An antibody that approaches this site on the EFTu-like domain-containing protein of Nocardia, named for its likeness to a translation elongation factor, meets a chemically mixed surface. Hydrophobic side chains lie among acidic and basic ones, across strands and their neighbouring loops. Covering the hydrophobic groups is generally favourable, but any polar group buried with them gives up water and needs a partner in return. All structures and binding outcomes here are computed predictions, which only experiments could confirm.

The target sequence is: MTEVNFTVTDVFDIQTRDGLLVAGQLVSGEITAGDVLRNATTGKPVTVLGVEFHSSREPGRFTLIIDRRDHAHIQVGQHLEGPR

The starting antibody Fv is: VH: QVQLQESGAGLVKPSETLSLTCGVAGGSISGFTWSWIRQPPGKGLEWIGEIYADGSTNYNPSLKSRVTISVDTSKSQFSLKLSSVTAADTAVYYCARVLFLSESLVLFVYWGQGTLVTVSS VL: DIQMTQSPSILSASVGDRVTITCRASQSTNNPVAWYQQKPGKAPTLVIYDTTSLKSGVPSRFSGTESGTEFTLTISSLQPDDFATYYCQQYYNGVATFGQGTKLEIK

The predicted pose of the binder on its target:
Amino acid sequence: MTEVNFTVTDVFDIQTRDGLLVAGQLVSGEITAGDVLRNATTGKPVTVLGVEFHSSREPGRFTLIIDRRDHAHIQVGQHLEGPR
Amino acid sequence: QVQLQESGAGLVKPSETLSLTCGVAGGSISGFTWSWIRQPPGKGLEWIGEIYADGSTNYNPSLKSRVTISVDTSKSQFSLKLSSVTAADTAVYYCARVLFLSESLVLFVYWGQGTLVTVSS
Amino acid sequence: DIQMTQSPSILSASVGDRVTITCRASQSTNNPVAWYQQKPGKAPTLVIYDTTSLKSGVPSRFSGTESGTEFTLTISSLQPDDFATYYCQQYYNGVATFGQGTKLEIK
Repeated sequence: MTEVNFTVTDVFDIQTRDGLLVAGQLVSGEITAGDVLRNATTGKPVTVLGVEFHSSREPGRFTLIIDRRDHAHIQVGQHLEGPR
Repeated sequence: QVQLQESGAGLVKPSETLSLTCGVAGGSISGFTWSWIRQPPGKGLEWIGEIYADGSTNYNPSLKSRVTISVDTSKSQFSLKLSSVTAADTAVYYCARVLFLSESLVLFVYWGQGTLVTVSS
Repeated sequence: DIQMTQSPSILSASVGDRVTITCRASQSTNNPVAWYQQKPGKAPTLVIYDTTSLKSGVPSRFSGTESGTEFTLTISSLQPDDFATYYCQQYYNGVATFGQGTKLEIK
């Protein structure tokens, strides 16, 4: 199976939604709701609650809905990988 | 993180073409949507248009006939050309990255510092 | 296309005041609104996104609400750093539309 590789480009905390919005580029693999990814640098877990699509005019870009409790595990410019 | 810098001539004669370039550093120009926004002195913000990662564009309907936005990936730059300018086109011009968090949640978070372009004879 | 009409155009207030700025969309889109703050000579900065959510680092005295086609930015206790011009913005059908701005001035 192709391992997930996702490069984080933006992080936004939305109080009225279920979690963090984490925008980035999906380099490889597929991400689905319920996946637990890891920070490639620190190994810390990153729980995916959902996936939102961007416009088809930005291929490979996705917005992940991430468990808010993992906010400290994510910084812009970092890579998320998996499966665990 | 991403940094944007506008450049170009600060003075343009009426009826000529305004031409600006935005340099993109600290991130890739490919795969993103880029925009130009202007502000006449003492007035509000006016969106000019954007260029998508696939090279397609969308322009403010009031400016559409005069606007061209293009990308040069080899130079990490995108550009604005506004033809047939008049004094009404005098403004501070900003470049920005368009951030799509969802199809309807679309923001301008990364802006250049802005550059004043004066249209005068 | 939609139009965003802000009111008031100029708002004079004192430190400690509660102030409210309103932005009305010309038609219902169900799309969220963003609010930007701009100080003279600077690019705008994001304050509120998704209608009610504070950008990281923005003080909790800022809040956003909506009712129908009306969107509101409120500053509960005005501070000196808050005197600026504020813009609402909506994105609909590929077009970004800003309100005309509200200049918040010291009384």

Numbering runs sequentially along each chain and follows no antibody scheme. Antibody residues are marked heavy or light, and all others belong to the target. Each mutant is compared with the incumbent, the best design so far, which at first is the starting Fv.

The first substitution is heavy L101S, in CDR-H3. The leucine rests against the target's Phe12 and hydrogen-bonds through its backbone to Thr63. The modelled interface deteriorates sharply. The mutant cannot be placed reliably on the target, so there are no new contacts to read, but a small polar serine is probably a poor cover for an aromatic ring.

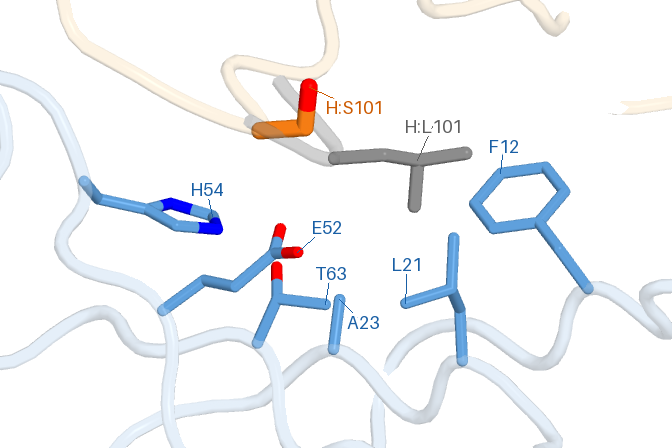
Heavy L101S, with the old side chain in gray, the new one in orange, and target residues including Phe12, Leu21 and Thr63 in blue. Here and below, any dashes link polar atoms that lie close in one sampled model; the text follows the consensus of the predictions, so the two can differ.

Nearby, heavy L99F enlarges a leucine that lies against Asp10 and Phe12. This is predicted to be neutral. The ring keeps both neighbours and reaches Ala23, while heavy Phe100 shifts from His54 to Phe53. There seems to be room for a somewhat larger nonpolar group, with no net reward.

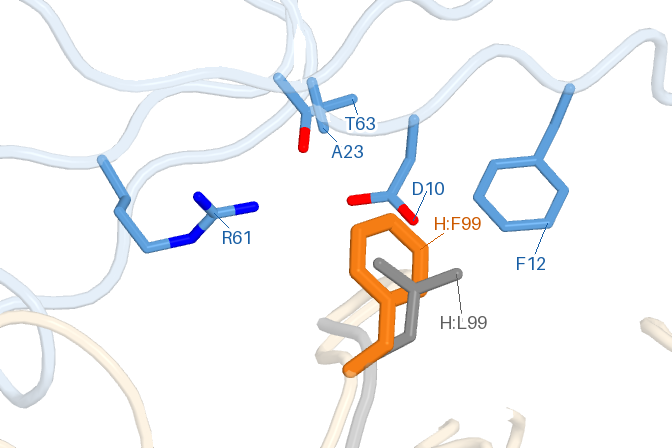
Heavy L99F beside the target's Asp10, Phe12 and Ala23.

Light S53Y puts tyrosine in place of a CDR-L2 serine that only grazes the stretch from Asp13 to Thr16. By the model, the mutant is about as likely to bind as the incumbent. The tyrosine lies along Ile14, Thr16 and Arg17 and hydrogen-bonds to the arginine. The contacts do not explain why these additions bring no gain.

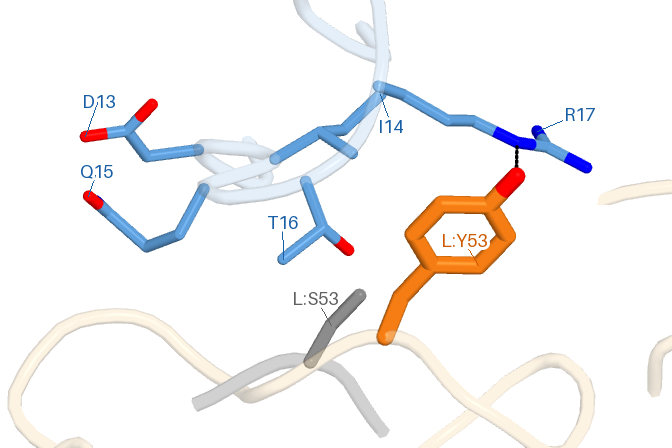
Light S53Y and the target segment from Asp13 to Arg17.

In CDR-H2, heavy Y52R replaces a tyrosine that leans on Arg57. The substitution is predicted to be deleterious, and no dependable binding geometry emerges. An aromatic ring is a good neighbour for arginine, so the likely trouble is exchanging it for another positive charge.

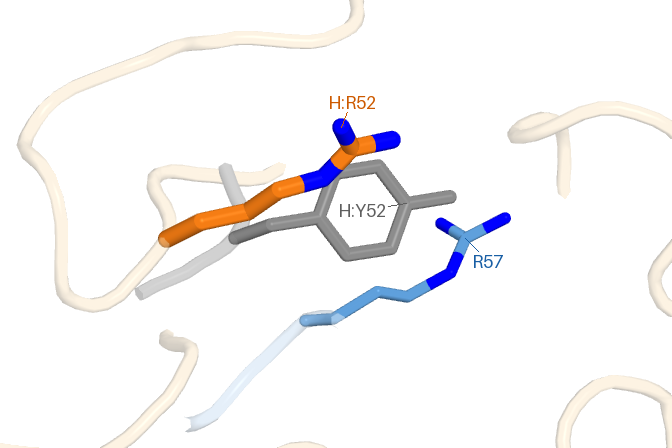
Heavy Y52R next to the target's Arg57.

Heavy T33N alters a CDR-H1 threonine whose backbone and side chain both hydrogen-bond to Glu58. The mutant is far less likely to bind, by the model, and its position on the target is uncertain. Asparagine can also donate hydrogen bonds, but its different reach and shape may not reproduce the threonine's fit.

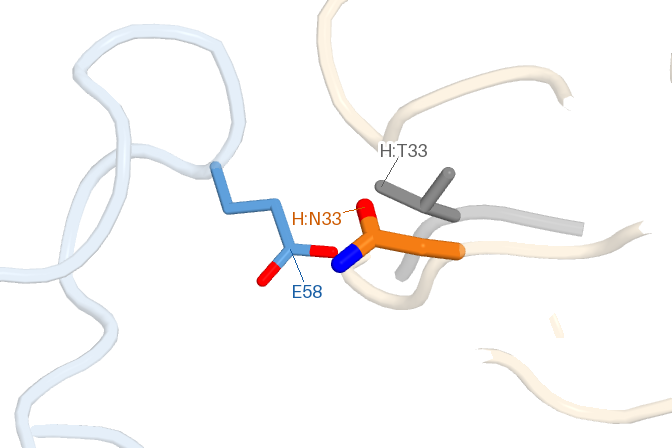
Heavy T33N near the target's Glu58, with the mutant laid onto the earlier design's pose.

Light D50Y removes a CDR-L2 aspartate that touches Ile14 and forms a salt bridge with Arg17. The modelled interface is about as good as before. Tyrosine keeps the Ile14 contact without the bridge, which suggests that this charge pair contributes little, as is common when water competes for both partners.

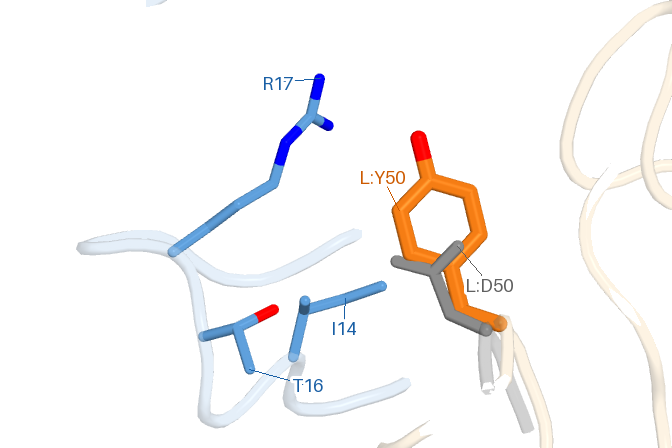
Light D50Y with the target's Ile14, Thr16 and Arg17.

Light Y49F takes the hydroxyl off a framework tyrosine that sits against Phe12 and Ile14 and hydrogen-bonds to the backbone of Asp13. The modelled interface improves greatly, and this mutant becomes the incumbent. The ring keeps its nonpolar contacts and gives up the hydrogen bond, and heavy Phe100 loses touch with His54. Losses alone do not explain a gain. One possibility is that stripping water from the hydroxyl costs more than its bond repays.

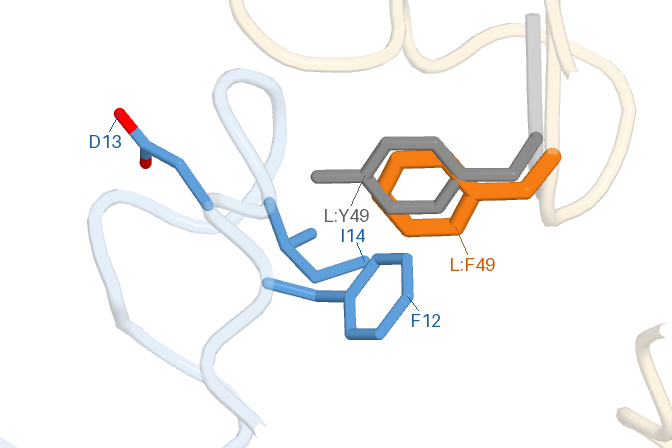
Light Y49F with the target's Phe12, Asp13 and Ile14.

On this new background, light K55L changes a CDR-L2 lysine that rests on Phe12. It is predicted to be strongly deleterious. Leucine still touches Phe12 and adds a backbone hydrogen bond to Gln15, but heavy Leu101 leaves Leu21 and heavy Leu107 leaves Phe12. The branched side chain may disturb how the two antibody chains fit together around this patch.

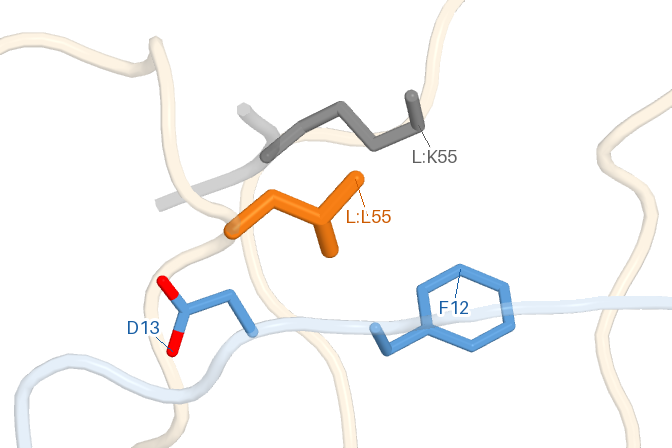
Light K55L near the target's Phe12 and Asp13.

Heavy Y52F removes the hydroxyl from the tyrosine beside Arg57. The substitution is predicted to be beneficial and joins light Y49F in the incumbent. The ring stays on Arg57, and heavy Ala53 and heavy Asp54 regain the backbone bonds to that residue seen in the starting design. Heavy Phe32 also reaches Thr9, while heavy Arg97 moves away from both its salt-bridge partner Asp10 and the like-charged Arg61. A plain ring may let CDR-H2 settle more closely against the target loop.

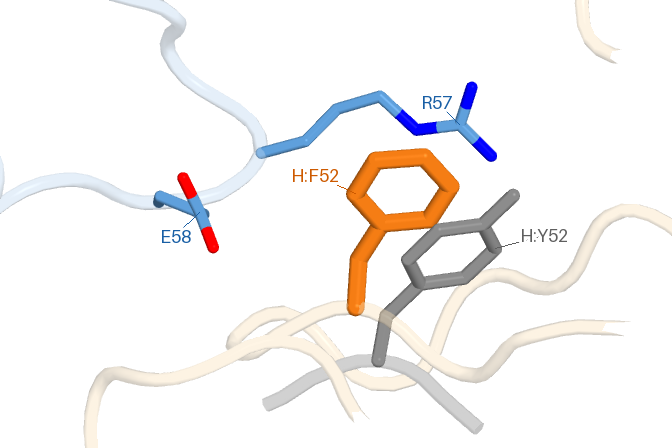
Heavy Y52F with the target's Arg57 and Glu58.

Heavy L105K introduces a charge at a CDR-H3 leucine that makes only glancing contact with Leu21. By the model, binding becomes much less likely. The lysine sits close to Arg17 and light Asp50 loses Ile14, although heavy Arg97 recovers its bridge to Asp10. Repulsion from Arg17 is the likely cause: even a position with little contact feels the charges around it.

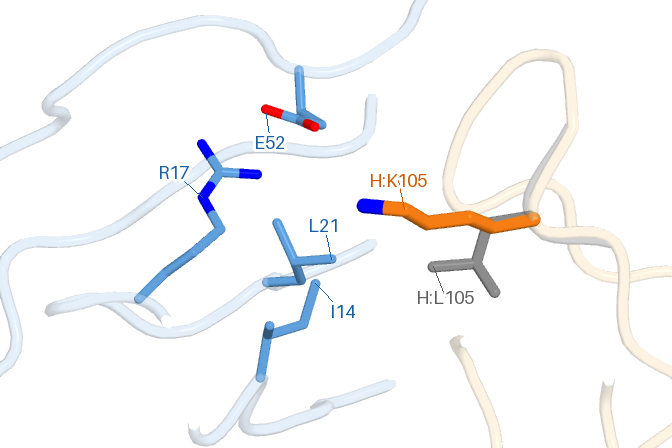
Heavy L105K among the target's Ile14, Arg17, Leu21 and Glu52.

With heavy L99R, arginine replaces the leucine lying on Asp10 and Phe12. The modelled interface deteriorates severely. Arginine keeps those contacts and forms a salt bridge with Asp10, but it also approaches Arg61, and heavy Tyr110 loses its hydrogen bond to Asp10. The bridge probably cannot pay for a partly buried charge beside another positive group.

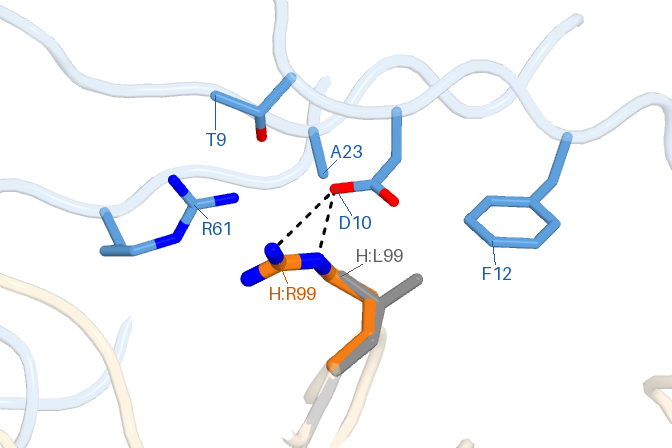
Heavy L99R with the target's Asp10, Phe12 and Arg61.

Heavy F100R replaces a CDR-H3 phenylalanine that, in the incumbent, meets Phe53 and hydrogen-bonds through its backbone to Thr63. This mutant is less likely to bind, by the model. Arginine loses both interactions and lies against Glu58 without forming a salt bridge, apparently a poor exchange for contact between aromatic rings.

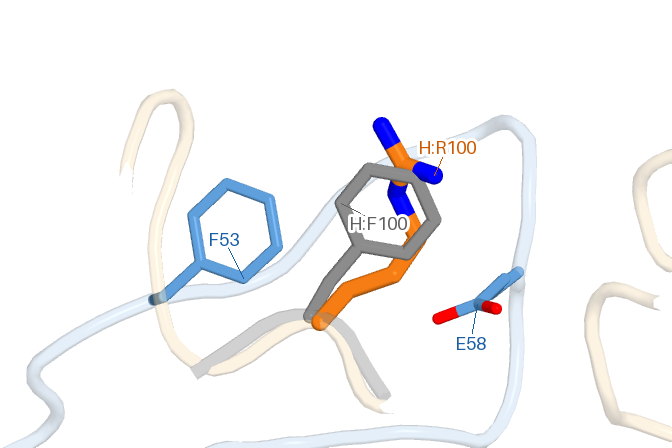
Heavy F100R near the target's Phe53 and Glu58.

Heavy L101F enlarges the leucine that now touches Phe12 and Leu21 and makes a backbone bond to Thr63. The predicted effect is strongly deleterious. Of these partners the ring keeps only Leu21. Some contacts appear elsewhere, including heavy Val109 on Phe12, but heavy Leu107 leaves Phe12 and CDR-H2 loses its backbone bonds to Arg57. Taken with the serine mutant, this suggests that the position needs leucine's size and shape as well as its hydrophobicity.

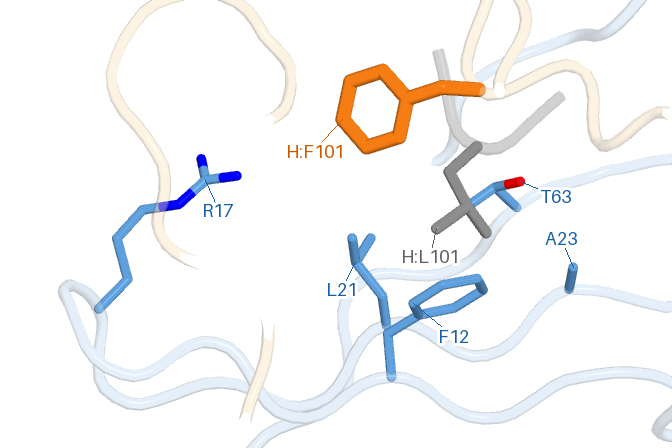
Heavy L101F among the target's Phe12, Leu21, Ala23 and Thr63.

In heavy F100V, a small branched residue takes the place of the phenylalanine that engages Phe53 and Thr63. The modelled interface deteriorates greatly. Valine touches Phe53 and Glu58, but neither it nor heavy Leu101 bonds to Thr63, and heavy Leu101 also loses Leu21. Since arginine here forfeits its Thr63 bond too, the aromatic ring may help hold the CDR-H3 backbone against the target strand.

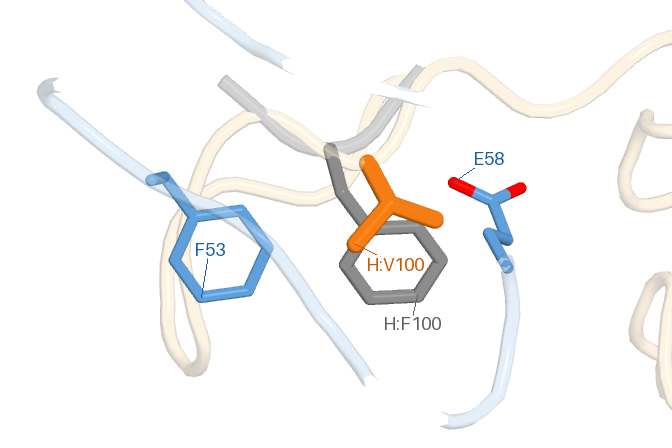
Heavy F100V with the target's Phe53 and Glu58.

Light L54S changes a CDR-L2 leucine whose contact with the target is a backbone hydrogen bond to Gln15. It is predicted to be deleterious. Serine makes no lasting contact, and heavy Leu101 loses its Thr63 bond while heavy Leu107 loses Phe12. Serine has the same backbone groups, so the leucine side chain presumably helps hold them in position.

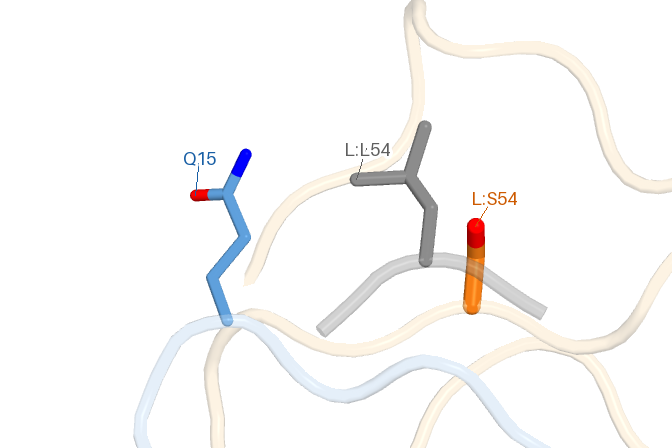
Light L54S beside the target's Gln15.

Heavy L99W sets tryptophan where leucine meets Asp10 and Phe12. By the model, this mutant is far less likely to bind. Tryptophan touches Thr9 and Asp10 and hydrogen-bonds to the latter, but no longer covers Phe12. Heavy Phe32 loses Thr9, and the bonds from heavy Leu101 to Thr63 and from heavy Tyr110 to Asp10 disappear. Phenylalanine is tolerated here in the starting design, so the larger indole may exceed the available space.

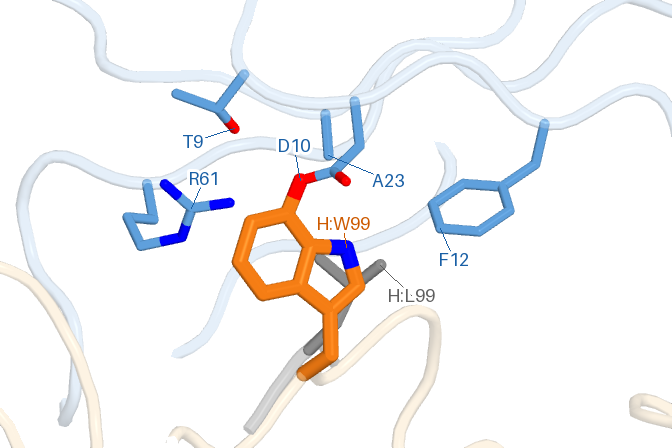
Heavy L99W with the target's Thr9, Asp10 and Phe12.

Heavy F32L trims a CDR-H1 phenylalanine that contacts Thr9 and Arg61. The change is predicted to be neutral, and the incumbent stays. Leucine keeps only Arg61, heavy Tyr110 loses its bond to Asp10, and heavy Arg97 returns to bridge Asp10 close to Arg61. An aromatic ring appears unnecessary at this position.

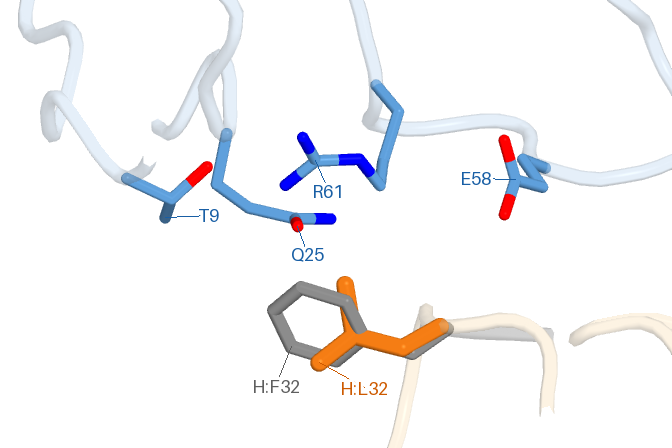
Heavy F32L near the target's Thr9, Gln25, Glu58 and Arg61.

Heavy N58W replaces a CDR-H2 asparagine that hydrogen-bonds to Arg57. The modelled interface deteriorates. Tryptophan lies against Arg57, which gains a salt bridge with heavy Glu50. However, heavy Phe52 moves from Arg57 to Glu58 and Pro59, and heavy Ala53 loses both its backbone bond to Arg57 and its contact with Glu58. The bulky ring seems to make its contact at its neighbours' expense.

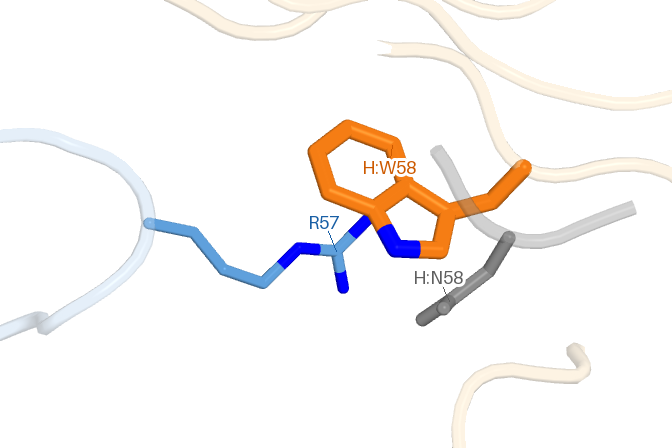
Heavy N58W beside the target's Arg57.

The best design of the series is therefore light Y49F + heavy Y52F. By the model it is far more likely to bind than the starting Fv, and its interface is predicted with confidence.

Its sequence is: VH: QVQLQESGAGLVKPSETLSLTCGVAGGSISGFTWSWIRQPPGKGLEWIGEIFADGSTNYNPSLKSRVTISVDTSKSQFSLKLSSVTAADTAVYYCARVLFLSESLVLFVYWGQGTLVTVSS VL: DIQMTQSPSILSASVGDRVTITCRASQSTNNPVAWYQQKPGKAPTLVIFDTTSLKSGVPSRFSGTESGTEFTLTISSLQPDDFATYYCQQYYNGVATFGQGTKLEIK

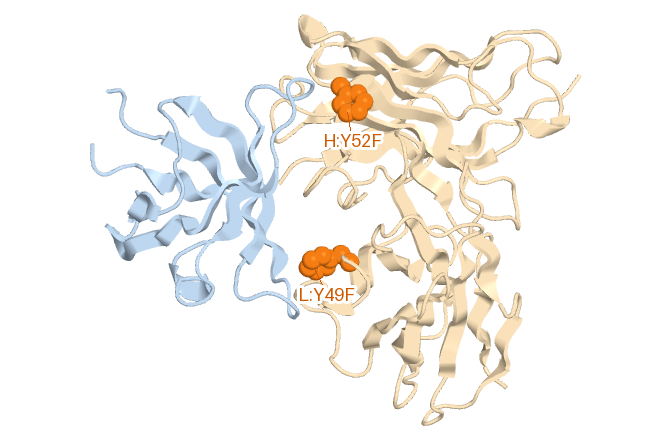
The whole final complex, with the target in pale blue, the antibody in pale orange, and the side chains of light Y49F + heavy Y52F as orange spheres.

The predictions favour a closely fitted, largely nonpolar cover over the target's Phe12, Ile14 and Leu21. Heavy Leu99, heavy Leu101 and heavy Leu107 supply it together with light Leu46, light Phe49 and light Lys55. Among the residues compared, heavy 101 needs leucine, heavy 99 accepts leucine or phenylalanine, light 49 prefers a ring without a hydroxyl, and light 55 does better with lysine than with leucine. Alongside this patch, the model favours an aromatic ring at heavy 100 against Phe53, CDR-H3 backbone bonds to Thr63, and leucine at light 54, whose backbone meets Gln15.

At the loop carrying Arg57 and Glu58, the predictions favour phenylalanine at heavy 52 and compact hydrogen-bonding residues, namely threonine at heavy 33 and asparagine at heavy 58. Light 50, light 53 and heavy 32 appear more forgiving, though each is judged on a single substitution. The changes to avoid are new positive charges near Arg17, Arg57 or Arg61, large rings that displace their neighbours, and small side chains at the positions that seem to support the loops. An added contact is predicted to be worth little if it disturbs the packing and backbone bonds already in place.